Researcher: The target is HyCI, a bacterial endopeptidase involved in the maturation of hydrogenase 3. The binder is a 73-residue minibinder.

Target sequence: MTVNQLQILKDKLASCLNGKVVYMGIGNILRGDDGIGPELVARLSAKGLRTVDAGTAPENYIRPVARFEPDTVVLVDAVHLEREPGAVELLDRSEIMENTGFTTHTLSPVLVMERLEDETGAVVLMLAIQPRTLEFGAPLSPEVVRLLDILPDLLTLE

Starting binder: LSDDELISKVVRAANLGHEEAAMEGAEYIAEQRGTRPVLQRLEEVLREGLGEARDPFVRRIFEALIEYVRERQ

Predicted starting complex, target first:
Amino acid sequence: MTVNQLQILKDKLASCLNGKVVYMGIGNILRGDDGIGPELVARLSAKGLRTVDAGTAPENYIRPVARFEPDTVVLVDAVHLEREPGAVELLDRSEIMENTGFTTHTLSPVLVMERLEDETGAVVLMLAIQPRTLEFGAPLSPEVVRLLDILPDLLTLE
Amino acid sequence: LSDDELISKVVRAANLGHEEAAMEGAEYIAEQRGTRPVLQRLEEVLREGLGEARDPFVRRIFEALIEYVRERQ
């Protein structure tokens, strides 16, 4: 991710993440870059941010998120954006529907986002990260490792 | 990932309550890395994790993983 891309993301985060924010991490830590969601929220939790680690079953974690009474919910997930590995987008539900990428899970992320909206009344967004590999037993790619070093600080700036 | 790194991730998945990921990890290790020493090591680490776990749901995951690994030895 370039310095310009980082600044664009930072600006979008500042404009879109309002009020009480809760992060939901989605993914399988045993499948290469699919571990980005759980790994990021662990780091955000260590910084005192509100997090829920949903693993591969985000549909089971609607209530834990709702108990925070959030104004904004951000899902963190690996998504095939047809971009370079390590690309990051902040997307709403309609933008997810327009993308051709896939999550690594059996349920549509759109349905989870819709349920979160219904239960909380919050604005629900996805921090979508383009993976290099989702291979079982693979390590995190260098691109994703770099994001784990950068994003926690970016998400804690106001 | 090395065998020890995979075992560590299975334990972490169990502690996080990620039952499906933890089970898939144990299955992967058994099928792709499953020499007797590796399976003995996995069982040993899973039993240590069970001894430390307090959440009943997490404890059930560790128990299921231990049973799976024992049956494969």

Where does it sit?

Modeller: Mostly against target loops: G27 to L30, A54 to T56, and F136 to P139. Beside them lie D53 on a strand and P38, E39, A42 and Y61 in helices. Every structure and binding outcome here is computed, not measured.

Researcher: Each step is compared with the parent, the best design so far. Does E to Q at position 24 undermine what the starting binder does well?

Modeller: No, it is predicted to build on it, and this becomes the parent. Both side chains, on the binder's second helix, hydrogen bond to target N28 and lie against F136, so the contacts don't explain the gain. A neutral amide may be easier to bury beside an aromatic ring.

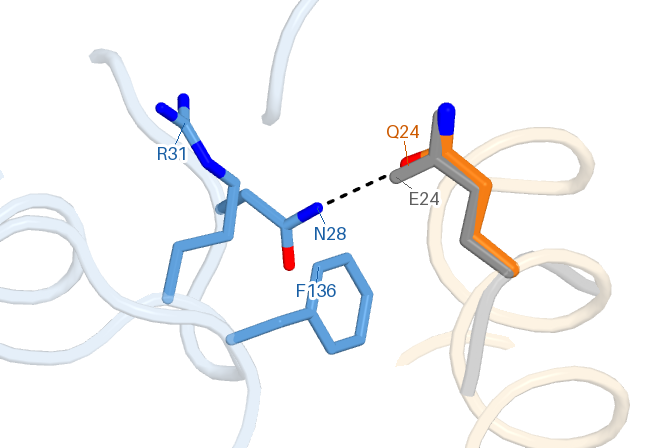
E to Q at position 24 near target N28, R31 and F136, with the old side chain gray, the new one orange and target residues blue. Throughout, dashed lines are the polar contacts of just the one model drawn; the text goes by what most predictions agree on, which may be fewer bonds.

Researcher: Would you expect H to Y at position 18 to loosen the binder's hold?

Modeller: Yes, the predicted hold loosens greatly, and the parent stays. H18, in a binder loop, hydrogen bonds to the backbone of target D53 and rests against D53 and G55. The tyrosine variant has no reliable placement, perhaps because the larger ring cannot fit so near the target's backbone.

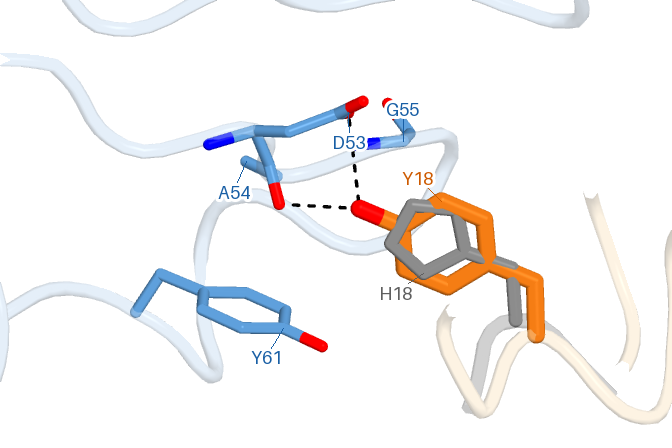
H to Y at position 18, with target D53, A54, G55 and Y61.

Researcher: What happens with K to Y at position 9?

Modeller: Binding probably deteriorates sharply, so we keep lysine. From the first helix, K9 lies across target I29 and L30 and forms a salt bridge with E39. Tyrosine preserves the packing but loses the charge pair, the likely cost. Binder Y28 also loses touch with target G137.

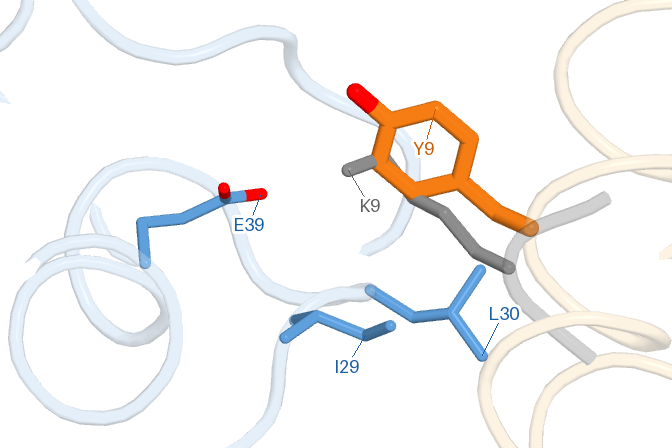
K to Y at position 9, with target I29, L30 and E39.

Researcher: Does binding rise after L to V at position 6 together with K to Y at position 9?

Modeller: No, it is predicted to fall steeply, and both are dropped. L6, on the first helix, only grazes target L30 and G137. The variant cannot be placed with confidence, and since Y9 is costly alone, valine's share is unclear.

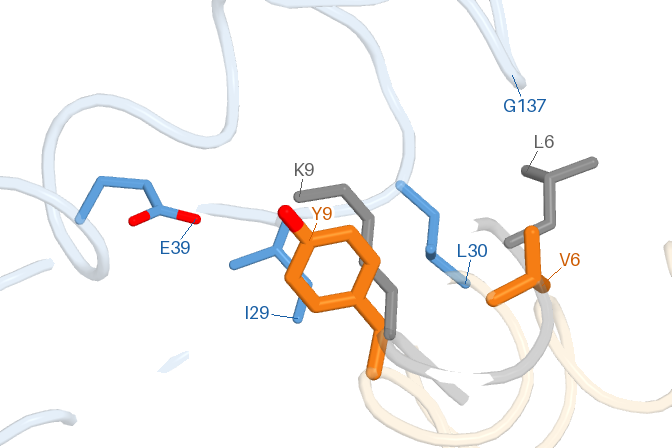
L to V at position 6 and K to Y at position 9, with target I29, L30, E39 and G137.

Researcher: Does A to R at position 13 undermine the parent?

Modeller: Yes, severely in the prediction, so it is set aside. A13, on the first helix, just brushes target I29, and with arginine no dependable arrangement emerges. That space may not accommodate such a long, charged side chain.

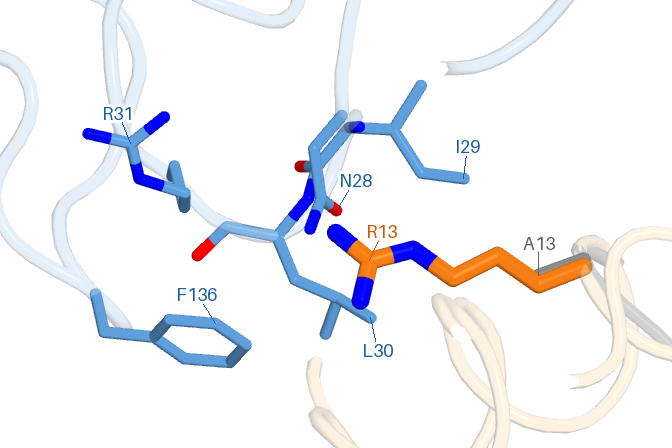
A to R at position 13, laid onto the earlier design's pose, with target N28, I29, L30, R31 and F136.

Researcher: Would you expect A to D at position 21 to loosen the hold?

Modeller: No, the predicted hold tightens greatly, giving a new parent. A21, on the second helix, hardly reaches target N28 and L30. Aspartate sits against T56 and hydrogen bonds to both its side chain and its backbone, while binder H18 gains a hydrogen bond to target Y61. A short carboxylate is a good acceptor for hydroxyl and backbone NH groups, so it plausibly anchors this loop.

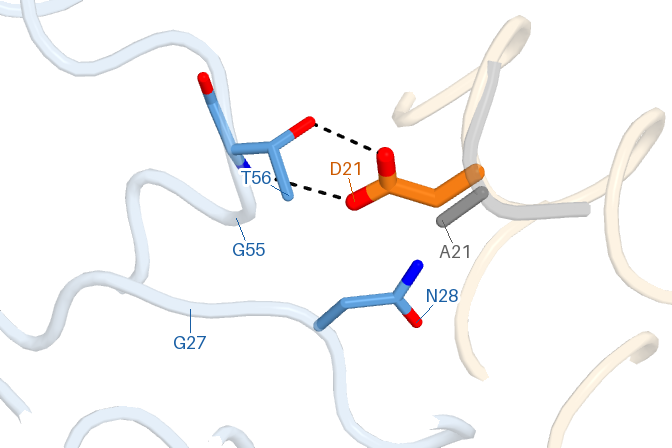
A to D at position 21, with target G27, N28, G55 and T56.

Researcher: What happens when the binder carries R to W at position 12?

Modeller: Binding probably deteriorates a great deal, and arginine stays. R12, on the first helix, packs against target I29 and forms a salt bridge with E39. Tryptophan touches I29, E39 and A42, and elsewhere binder L16 meets target D53 and H18 meets A54 and Y61. The extra packing apparently cannot replace the charge pair.

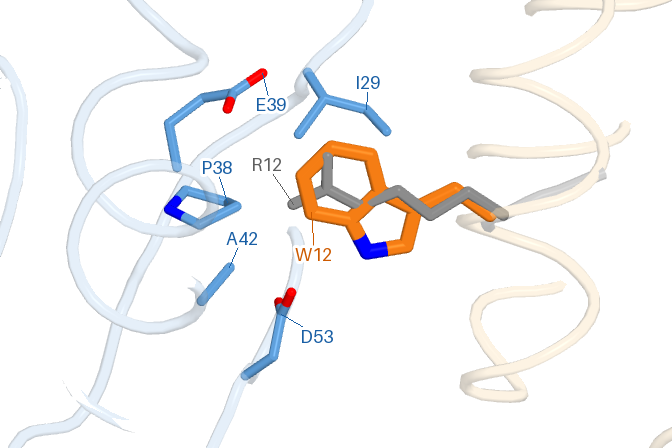
R to W at position 12, with target I29, P38, E39, A42 and D53.

Researcher: Does binding rise after A to Q at position 13 with L to N at position 16?

Modeller: Yes, it is predicted to rise, and both mutations enter the parent. A13 has no consistent contact, whereas glutamine hydrogen bonds to target N28 and lies against I29 and L30. Further along the first helix, L16 only skims target D53 and Y61, whereas asparagine hydrogen bonds to D53. Binder H18 also settles against A54 and Y61. Both amides find polar partners, but the credit cannot be divided.

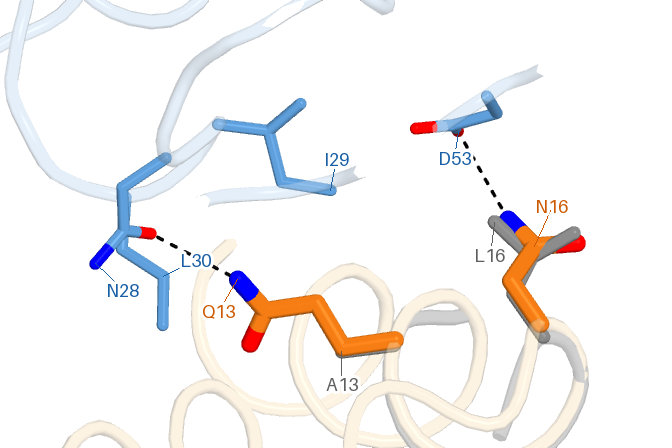
A to Q at position 13 and L to N at position 16, with target N28, I29, L30 and D53.

Researcher: Does L to Y at position 6 with K to Y at position 9 undermine this parent?

Modeller: Yes, the predicted damage is large, and neither is kept. No trustworthy pose is found. Tyrosine again removes the charge that K9 offers target E39. A bulky ring at position 6 might also crowd L30 and G137, but its effect is not isolated.

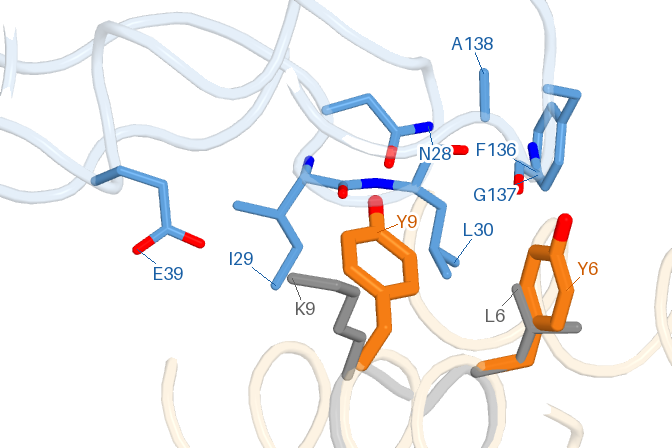
L to Y at position 6 and K to Y at position 9, laid onto the earlier design's pose, with target I29, L30, E39 and G137.

Researcher: Would you expect R to N at position 12 with Q to E at position 13 to loosen the hold?

Modeller: Yes, the modelled hold is far looser, so the parent stands. Both still touch target I29, but N12 has no salt bridge with E39. E13 gives up the hydrogen bond to N28 and the packing on L30, and puts a negative charge near target D53. Binder H18 also slips off Y61. Either mutation could be responsible.

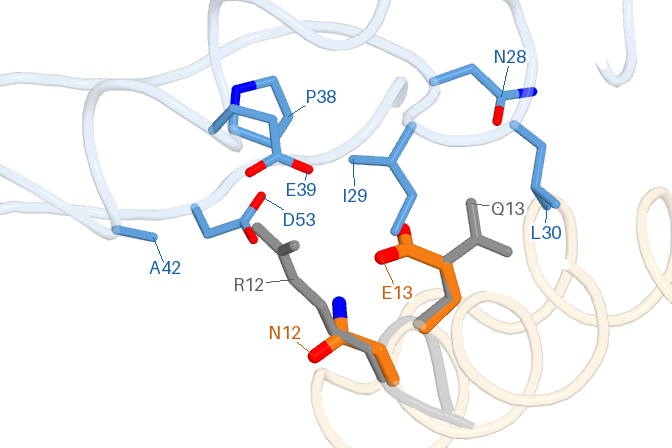
R to N at position 12 and Q to E at position 13, with target N28, I29, L30, E39 and D53.

Researcher: What happens with N to P at position 16?

Modeller: Binding probably deteriorates markedly, and asparagine remains. The hydrogen bond to target D53 gives way to one from the binder's backbone to Y61. Binder Q13 loses N28 and L30, and H18 no longer packs against Y61. Proline lacks a backbone NH and may distort the helix, displacing its neighbors.

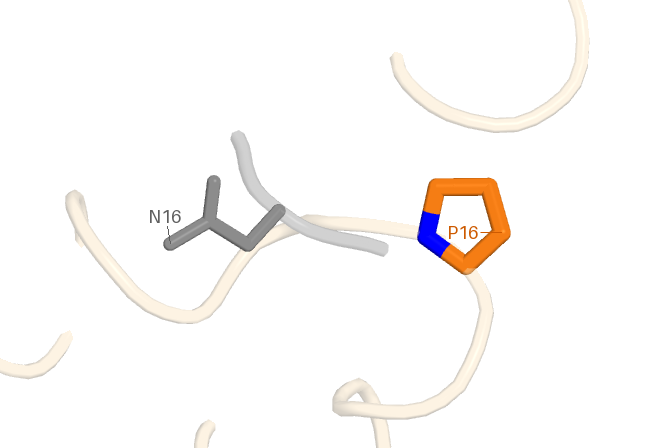
N to P at position 16, with the old binder laid onto the new pose and no target residue close enough to be drawn.

Researcher: Does binding rise after L to M at position 1?

Modeller: No, it is predicted to stay about flat, so leucine stays. At the binder's tip, both residues cover target G137, A138 and P139 and make a backbone-to-backbone hydrogen bond with G137, which needs no particular side chain. Methionine also reaches L30, without evident benefit.

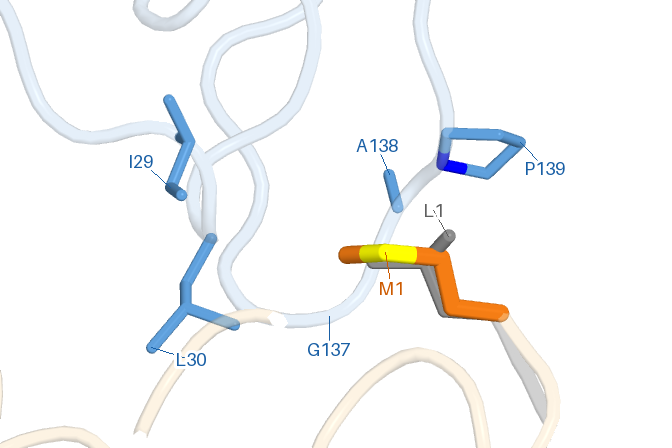
L to M at position 1, with target L30, G137, A138 and P139.

Researcher: Does R to H at position 12 with Q to E at position 24 undermine the parent?

Modeller: Yes, it is predicted to bind less well, and both are dropped. Histidine, usually uncharged, keeps target I29 but loses the salt bridge with E39, and binder N16 loses its hydrogen bond to D53. E24 lies against F136 just as glutamine does, but it reverses an earlier gain, so both mutations may contribute.

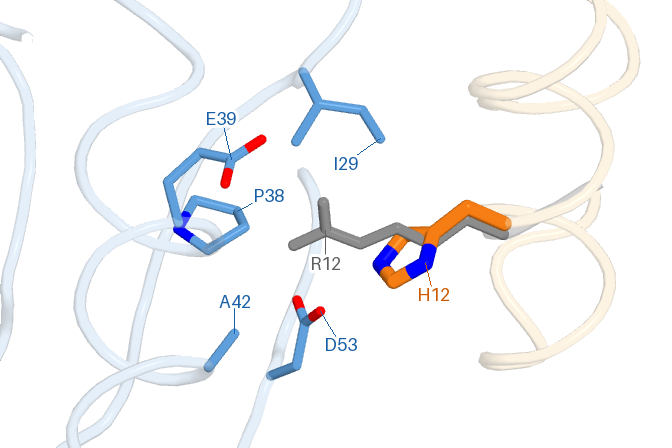
R to H at position 12, with target I29, P38, E39, A42 and D53.

Researcher: Would you expect Y to R at position 28 to loosen the hold?

Modeller: Yes, the predicted loss is large, and tyrosine stays. Binder Y28, on the second helix, rests against target F136 and G137. With arginine the binder's position becomes uncertain, suggesting that this patch prefers an aromatic ring to a flexible, charged chain.

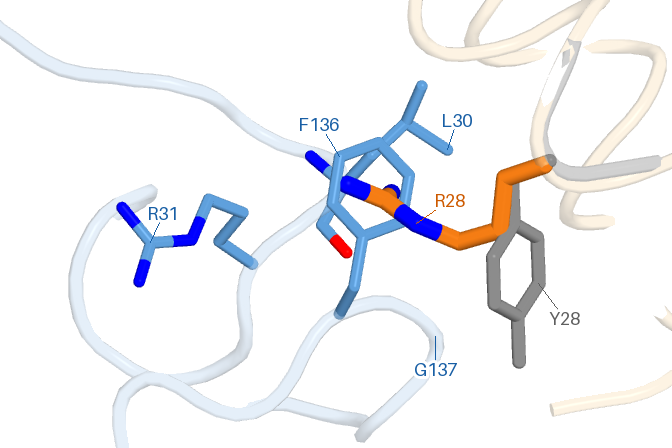
Y to R at position 28, laid onto the earlier design's pose, with target L30, R31, F136 and G137.

Researcher: What happens with H to D at position 18?

Modeller: Binding probably stays about level, and the parent is retained. Aspartate keeps the hydrogen bond to target Y61, but loses histidine's packing and its bond to the D53 backbone, and brings like charge near D53. Meanwhile, binder R12 hydrogen bonds to the backbone of target P38, and N16 packs against D53 and shifts its bond to that residue's backbone. These adjustments may offset the losses.

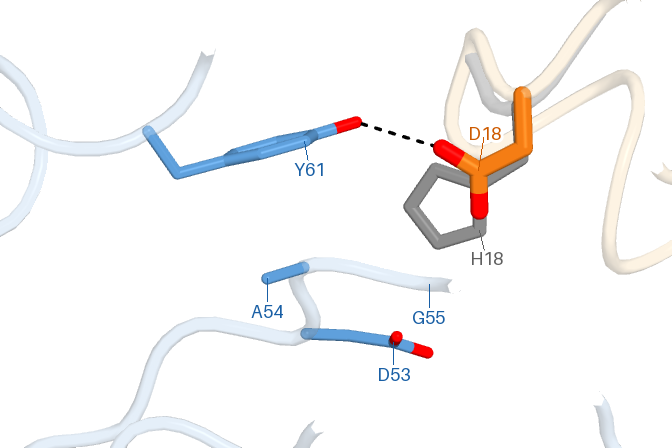
H to D at position 18, with target D53, A54, G55 and Y61.

Researcher: Does binding rise after L to M at position 1 with L to I at position 6?

Modeller: No, the prediction is roughly flat, so neither is adopted. M1 again keeps leucine's contacts and adds target L30, and I6 packs against L30, which L6 only grazes. More hydrophobic contact here seems to add little.

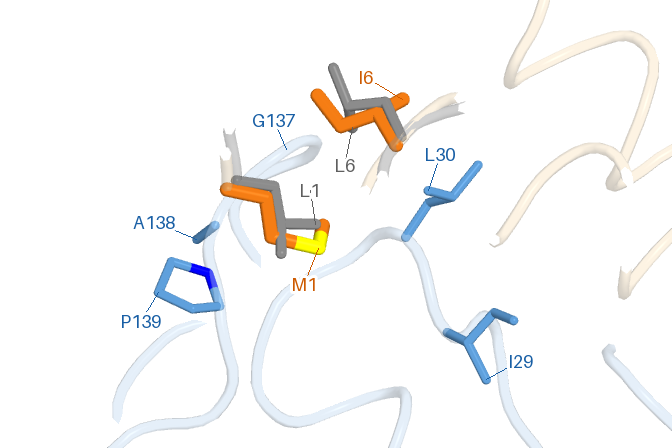
L to M at position 1 and L to I at position 6, with target L30, G137, A138 and P139.

Researcher: Which design is best overall?

Modeller: The one carrying Q13, N16, D21 and Q24. It has a confidently modelled interface and is predicted to bind far better than the start.

Final binder: LSDDELISKVVRQANNGHEEDAMQGAEYIAEQRGTRPVLQRLEEVLREGLGEARDPFVRRIFEALIEYVRERQ

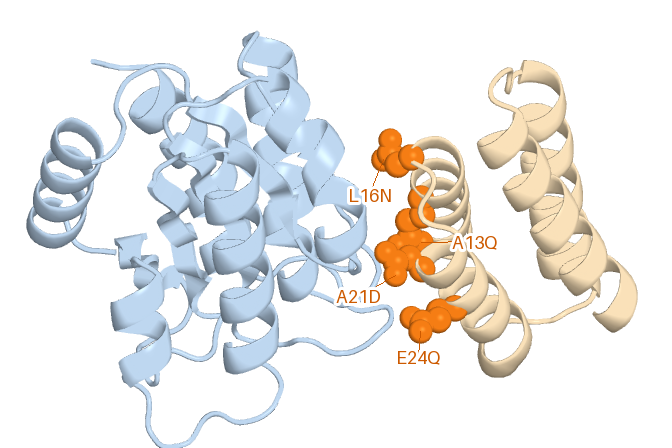
The whole final complex, with the target pale blue, the binder pale orange and side chains that differ from the start as orange spheres.

Researcher: What does this target want from a binder?

Modeller: The predictions favor long, positive side chains at binder positions 9 and 12, lying over target I29 and pairing with E39. They favor aspartate at 21 to hydrogen bond with T56, and amides at 13 and 16, taken together, for N28 and D53. Beside target F136, they favor glutamine over glutamate at 24 and tyrosine over arginine at 28. Position 1 accepts leucine or methionine against G137 to P139, and position 18 accepts histidine or aspartate facing Y61.

They argue against giving up either salt bridge, even for more packing, and against tyrosine at 18, proline at 16, and arginine or possibly glutamate at 13.